User: The target is a nucleotidyl transferase of the AbiEii/AbiGii toxin family: MTLQEKLLELHRALATGGIAHAFGGAIALAYWTLDPRGTSDIDVNVFVPAGDASQALRALPQGVDQPAGTLETIARDAQIRLWWEETPVDLFFDAVPVHAAAARNRREVPFEGERIPVLGPTELAVFKAMVDRTRDWADIEAMIAAGTLDTDAARATLRTMLTDDDERFARLDEATRRAAR
The starting design is a 67-residue minibinder: MSLREILKMILRIILEIFKKASEEDDERDRRRGRRDDDDEGGIGRRYRRMIIIALATRELKELEAMD

Backbone model:
Amino acid sequence: MTLQEKLLELHRALATGGIAHAFGGAIALAYWTLDPRGTSDIDVNVFVPAGDASQALRALPQGVDQPAGTLETIARDAQIRLWWEETPVDLFFDAVPVHAAAARNRREVPFEGERIPVLGPTELAVFKAMVDRTRDWADIEAMIAAGTLDTDAARATLRTMLTDDDERFARLDEATRRAAR
Amino acid sequence: MSLREILKMILRIILEIFKKASEEDDERDRRRGRRDDDDEGGIGRRYRRMIIIALATRELKELEAMD
């Protein structure tokens, strides 16, 4: 199966199971930077509490491997990498209030003749700022430059997650300045 | 020092520890030079760190609002 076929099968399986979700990572980023990029993995936010993931796991396609200890890993980390053959499937679960906002603000986008839910630009940018890698800030800058990111909304969300003296506020200001060049 | 002040101090220490952990991850990533590995291994640790930072910050701000 291609990556695109795996992604659609995962979406359909979660939807059939009644499991709210949104694709993130490179898939979501492509829509908010208007810059398609190849990826080898599937990143998905599964909007259920990390301590209550069993229904979501039962909804996954049969091809997604679930080793012993999967539930325990999710309960501990709110995240797990599972494998669909050679394709990594990274699942991210709810643990903090921003996840409810991500569920509310997810966007339906065209994908391979269907529509799939992706993270909206505000919460995608907030997750990237919290992860705080150099390339995540480059991605945030690209979203600002494309006109898809409301930086005031992202800043307001970050103020609920970071102390006021956190260096990431200056990094958001720098990304905004760079995008305006 | 009151119990609330002790709790605020502990939460500030936790936040500083996780800021330091982020800096160590950045240095490790520079040494490795790999982008694909960074996504797999670094994302999981950084996601868990995000959760801890957000929860500790929320608790700290709630305690500060009681003052």
How does it sit?

Model: All structures and outcomes here come from computed predictions of the interface, not from measurements. The binder leans mainly on its second helix. Its Y47 lies against target A78, Q79 and F92, while its M50, I53 and A54 cover a nonpolar patch formed by target V96, F127, M130 and M161. Binder K19 and K61 form salt bridges with target E167 and D164, respectively.

User: Each trial mutates the best binder so far, the parent sequence. What comes of M to F at position 50, I to N at 53 and K to W at 61?

Model: The variant scores far below the parent sequence. Position 50 trades target M161 for V96, polar N53 leaves target M130, and W61 loses the salt bridge to target D164. Any of these could contribute.

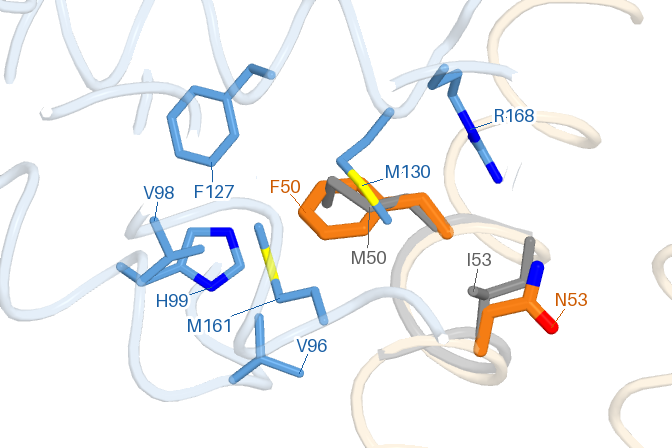
M to F at position 50 and I to N at 53 near target M130 and M161, with old side chains gray, new ones orange and target residues blue. In every panel, a dashed line is a polar contact in that particular model; a bond that most other predictions lack is treated as absent in the text.

User: And G to I at position 44, R to K at 46 and A to S at 54?

Model: This also scores far below the parent sequence. Originally, binder R46 hydrogen-bonds to the backbone of target V131, and A54 rests on target V96 and M161. The variant cannot be placed reliably, so the cause stays open.

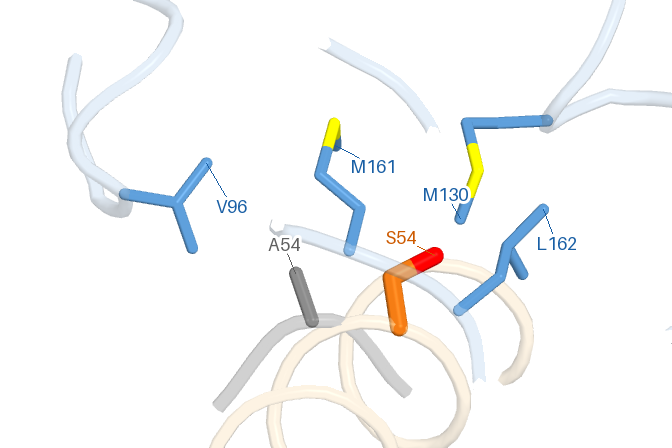
A to S at position 54, overlaid on the earlier pose beside target V96 and M161.

User: What about G to S at position 44, I to Y at 51 and I to V at 53?

Model: Together they score far below the parent sequence. The original isoleucines meet target A95 and M130, but the new pose is too uncertain to show what replaces those contacts.

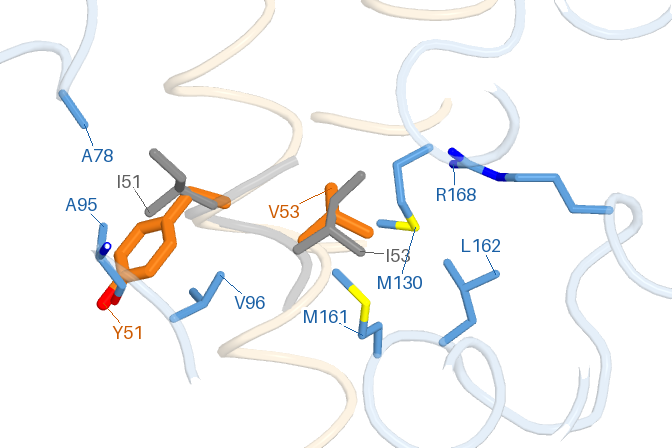
I to Y at position 51 and I to V at 53, overlaid on the earlier pose near target A95 and M130.

User: How do L to V at position 15, Y to F at 47 and I to V at 51 fare?

Model: They score far below the parent sequence. Lacking tyrosine's hydroxyl, F47 loses the hydrogen bonds to target H99 and the F93 backbone. The binder shifts, bringing F47 and V51 onto target V96 and M130, which suggests those bonds help position it.

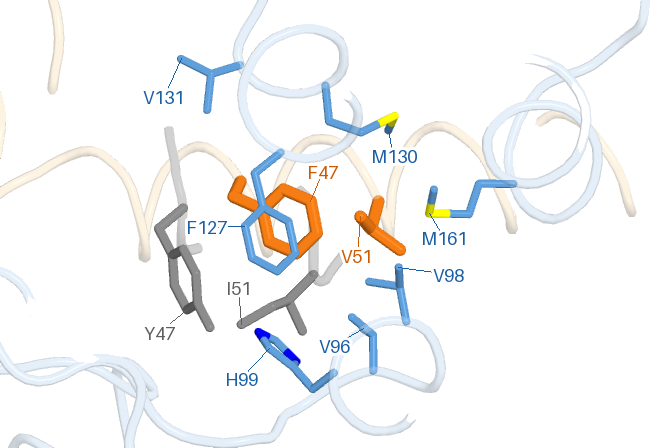
Y to F at position 47 and I to V at 51 near target V96, H99 and M130.

User: What does D to N at position 26 do?

Model: It scores above the parent sequence and is carried forward. Binder D26, in the first helix, only grazes target D132, whereas N26 hydrogen-bonds to its backbone. The neutral amide probably helps by offering a donor and removing a negative charge beside an acid.

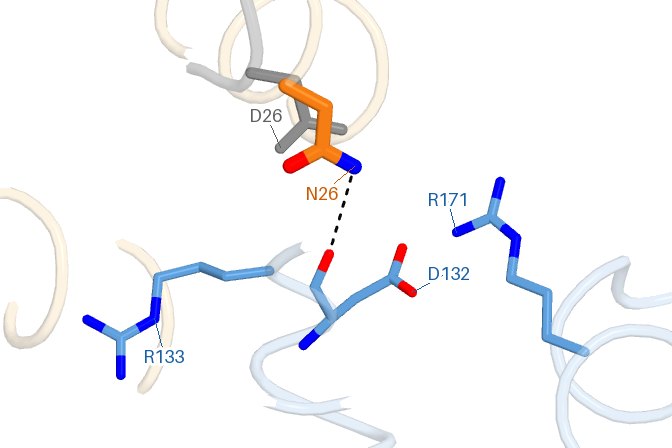
D to N at position 26 beside target D132.

User: And L to F at position 15, R to H at 48 and K to N at 61?

Model: That trial scores far below the new parent sequence. F15 gains contact with target T163, but the salt bridges from binder R48 and K61 to target D77 and D164 disappear, as do K61's hydrogen bonds to the target backbone. Those losses plausibly outweigh the gain.

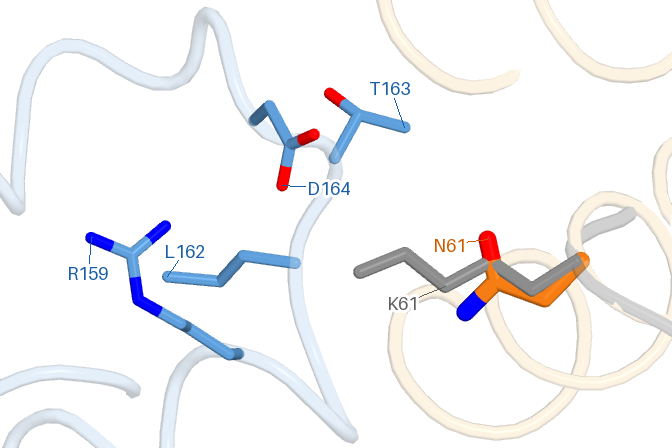
K to N at position 61 near target R159, L162 and D164.

User: What follows from Y to F at position 47, A to T at 54 and R to P at 58?

Model: The result scores far below the parent sequence. F47 keeps its packing without the hydrogen bonds, and T54 keeps alanine's partners. P58 loses arginine's contact with target P97 and may also disturb the second helix.

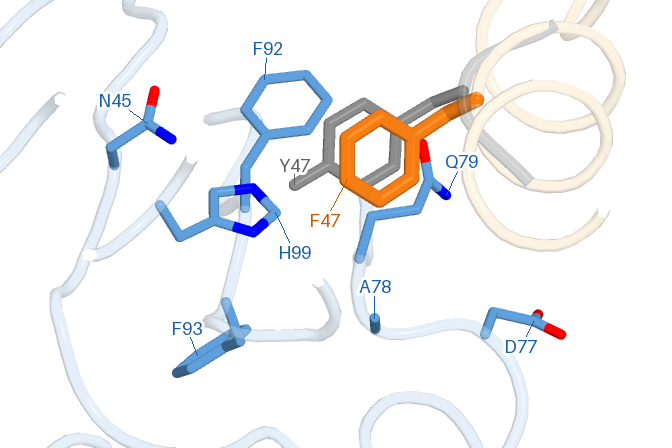
Y to F at position 47 among target F92, F93 and H99.

User: How about R to A at position 46 alone?

Model: It scores about level with the parent sequence, so R46 stays. Alanine still touches target V131 but gives up the hydrogen bond there and the contact with target R133, so both seem dispensable.

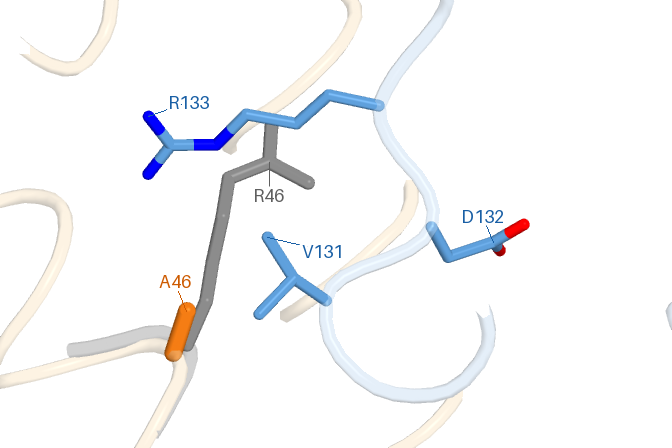
R to A at position 46 beside target V131 and R133.

User: And S to T at position 22, Y to F at 47 and I to A at 53?

Model: This combination scores far below the parent sequence. T22 touches target D132 without serine's hydrogen bond, F47 again lacks tyrosine's polar contacts, and the small A53 no longer reaches target M130. Their effects cannot be separated.

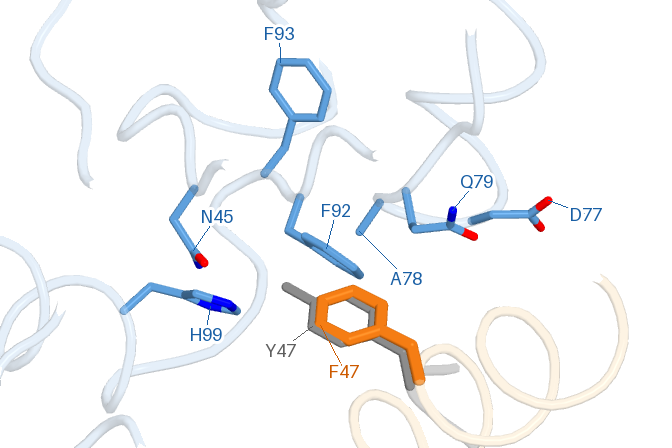
Y to F at position 47 near target Q79, F93 and H99.

User: What happens with R to Y at position 48, M to A at 50 and L to F at 55?

Model: The design scores far below the parent sequence. No dependable pose emerges, though removing the charge that pairs with target D77 and the methionine that covers target F127, M130 and M161 could be costly.

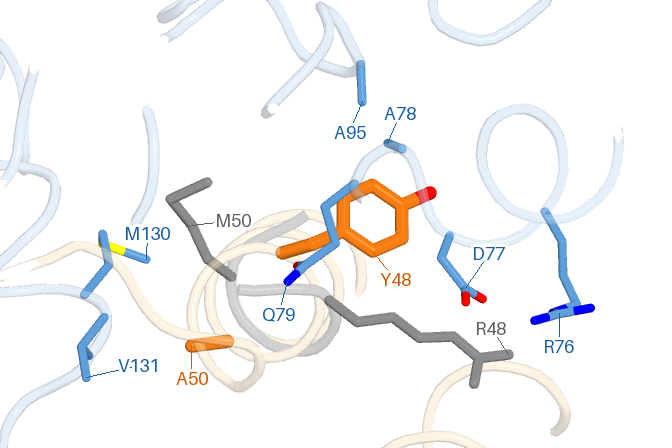
R to Y at position 48 and M to A at 50 near target D77 and M130.

User: What about Y to T at position 47?

Model: Even alone, this mutation scores far below the parent sequence. The binder adopts a different pose, with T47 against target F127 and tyrosine's contacts gone. Threonine has a hydroxyl but apparently lacks the reach and aromatic surface this site favors.

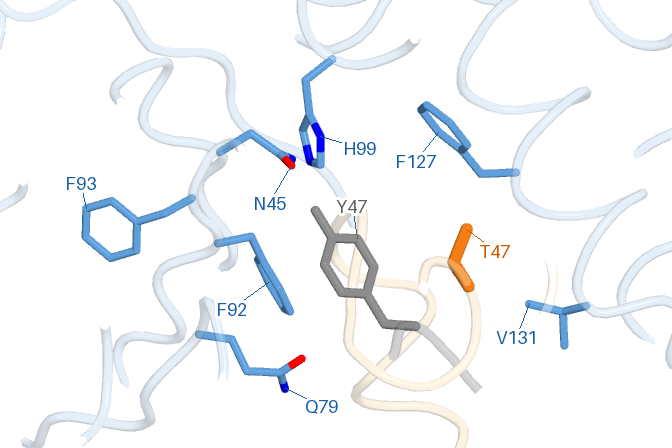
Y to T at position 47 with target F92, H99 and F127.

User: And S to N at position 22, I to K at 43 and I to V at 53?

Model: This scores above the parent sequence and replaces it. Where binder I43 lies against target V131 and R133, K43 forms salt bridges with target D41, D43 and D90. N22 and V53 preserve the contacts with target D132 and M130. A positive charge in that acidic cluster is a plausible explanation, though no trial isolates it.

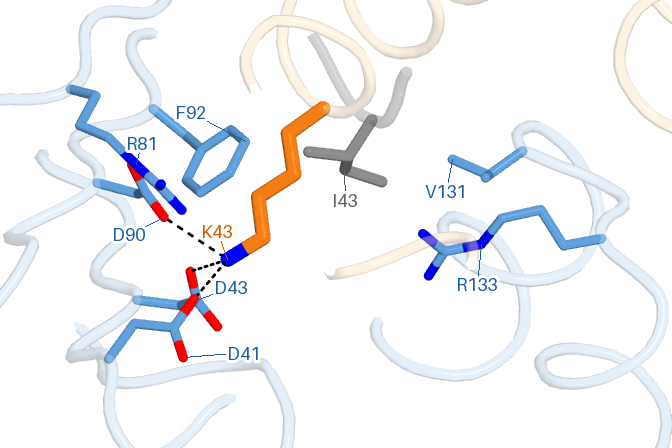
I to K at position 43 near target D41, D43 and D90.

User: How do N to D at position 22, R to H at 46 and A to L at 54 compare?

Model: They score far below the updated parent sequence. Without a trustworthy pose, explanations are tentative: D22 may repel target D132, asparagine's hydrogen-bond partner, and leucine may crowd alanine's spot against target M161.

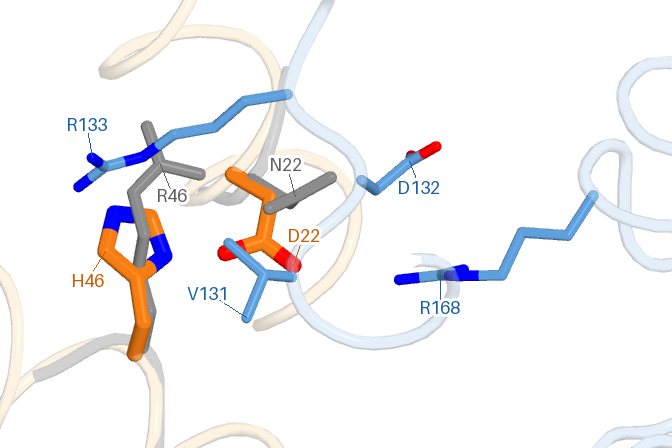
R to H at position 46 and N to D at 22 near target V131, D132 and R133.

User: What of N to V at position 22, I to M at 51 and A to V at 54?

Model: The variant scores below the parent sequence. M51 adds contact with target A78 and V96, and V54 also reaches V96. However, positions 22 and 46 lose their hydrogen bonds and M50 leaves target M161, so the added packing apparently fails to compensate.

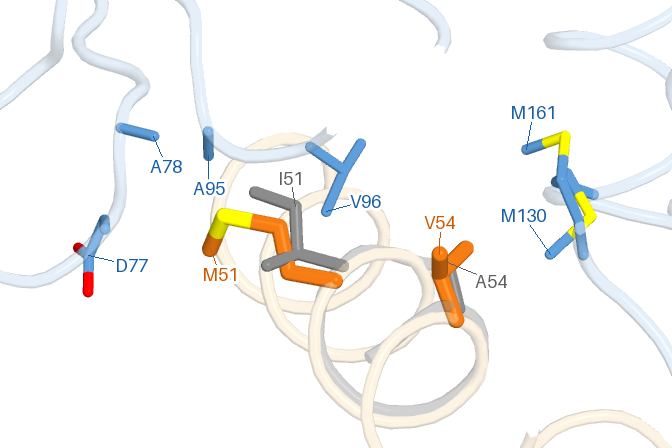
I to M at position 51 and A to V at 54 near target A95, V96 and M161.

User: And R to M at position 58?

Model: It scores roughly even with the parent sequence and is not kept. Methionine settles against target P97, which arginine only brushes, to no evident benefit.

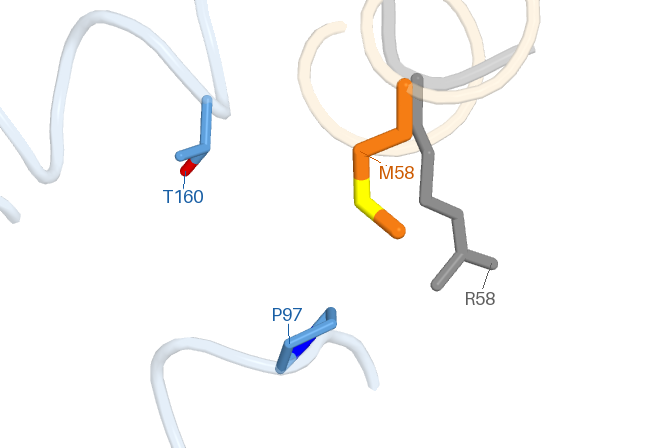
R to M at position 58 beside target P97.

User: What does D to E at position 29 do?

Model: It scores on a par with the parent sequence, which stays unchanged. Aspartate has no stable target partner, and the longer glutamate merely skims target R133.

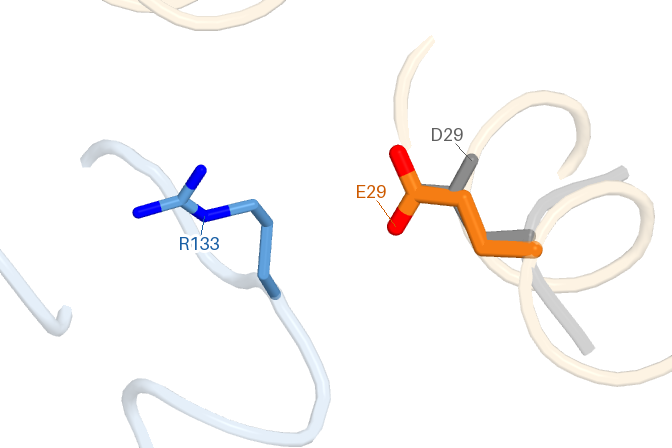
D to E at position 29 near target R133.

User: And D to E at position 29 with R to S at 35 and T to S at 57?

Model: This trial scores above the parent sequence, and all three mutations are kept. E29 now forms salt bridges with target R133 and R135. S35 hydrogen-bonds to target R135, whereas the parent sequence's R35 has no lasting contact. S57 packs less than threonine but retains the hydrogen bond to target M161's backbone. Binder N22 and R46 lose their hydrogen bonds. Better charge matching may explain the gain, but no single mutation can be credited.

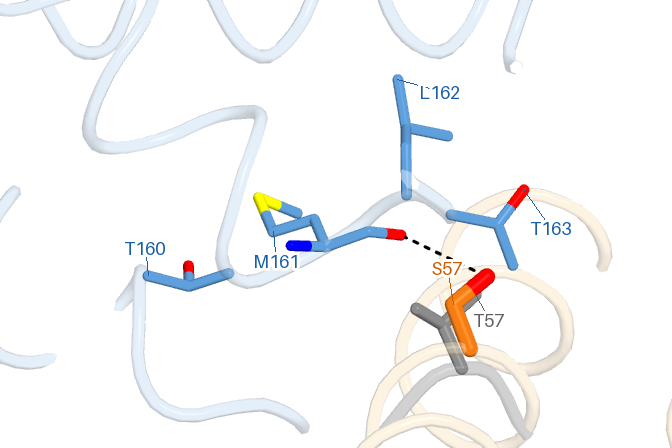
T to S at position 57 beside target M161 and L162.

User: Which design is best overall?

Model: The one carrying N22, N26, E29, S35, K43, V53 and S57, which scores far above the start and has a confidently predicted interface: MSLREILKMILRIILEIFKKANEEDNERERRRGRSDDDDEGGKGRRYRRMIIVALASRELKELEAMD

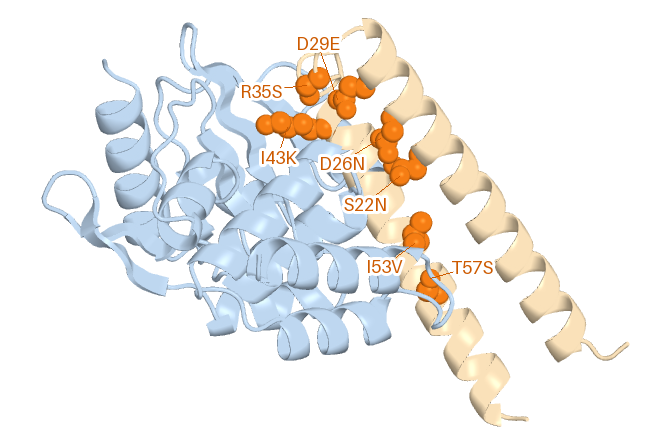
The final complex, with the target pale blue, the binder pale orange and side chains that differ from the start as orange spheres.

User: What does this target want from a binder?

Model: The predictions favor tyrosine at binder position 47, packing against target A78, Q79 and F92 and hydrogen-bonding to target H99 and the F93 backbone. Nonpolar binder residues M50, I51, V53, A54 and L55 suit the neighboring hydrophobic patch.

Around that core, they favor complementary charges: binder K43 at target D41, D43 and D90, binder R48 at target D77, binder K61 at target D164, and acidic side chains facing target R133 and R135. Beside target D132, asparagine is preferred to aspartate at binder position 26. Positions 46 and 58 appear more tolerant, accepting alanine and methionine, respectively.

The clearest thing to avoid is replacing binder Y47. Enlarging A54, replacing M50, removing the charge at 48 or 61, and putting proline in the second helix also look unfavorable, although that evidence comes only from combined mutations.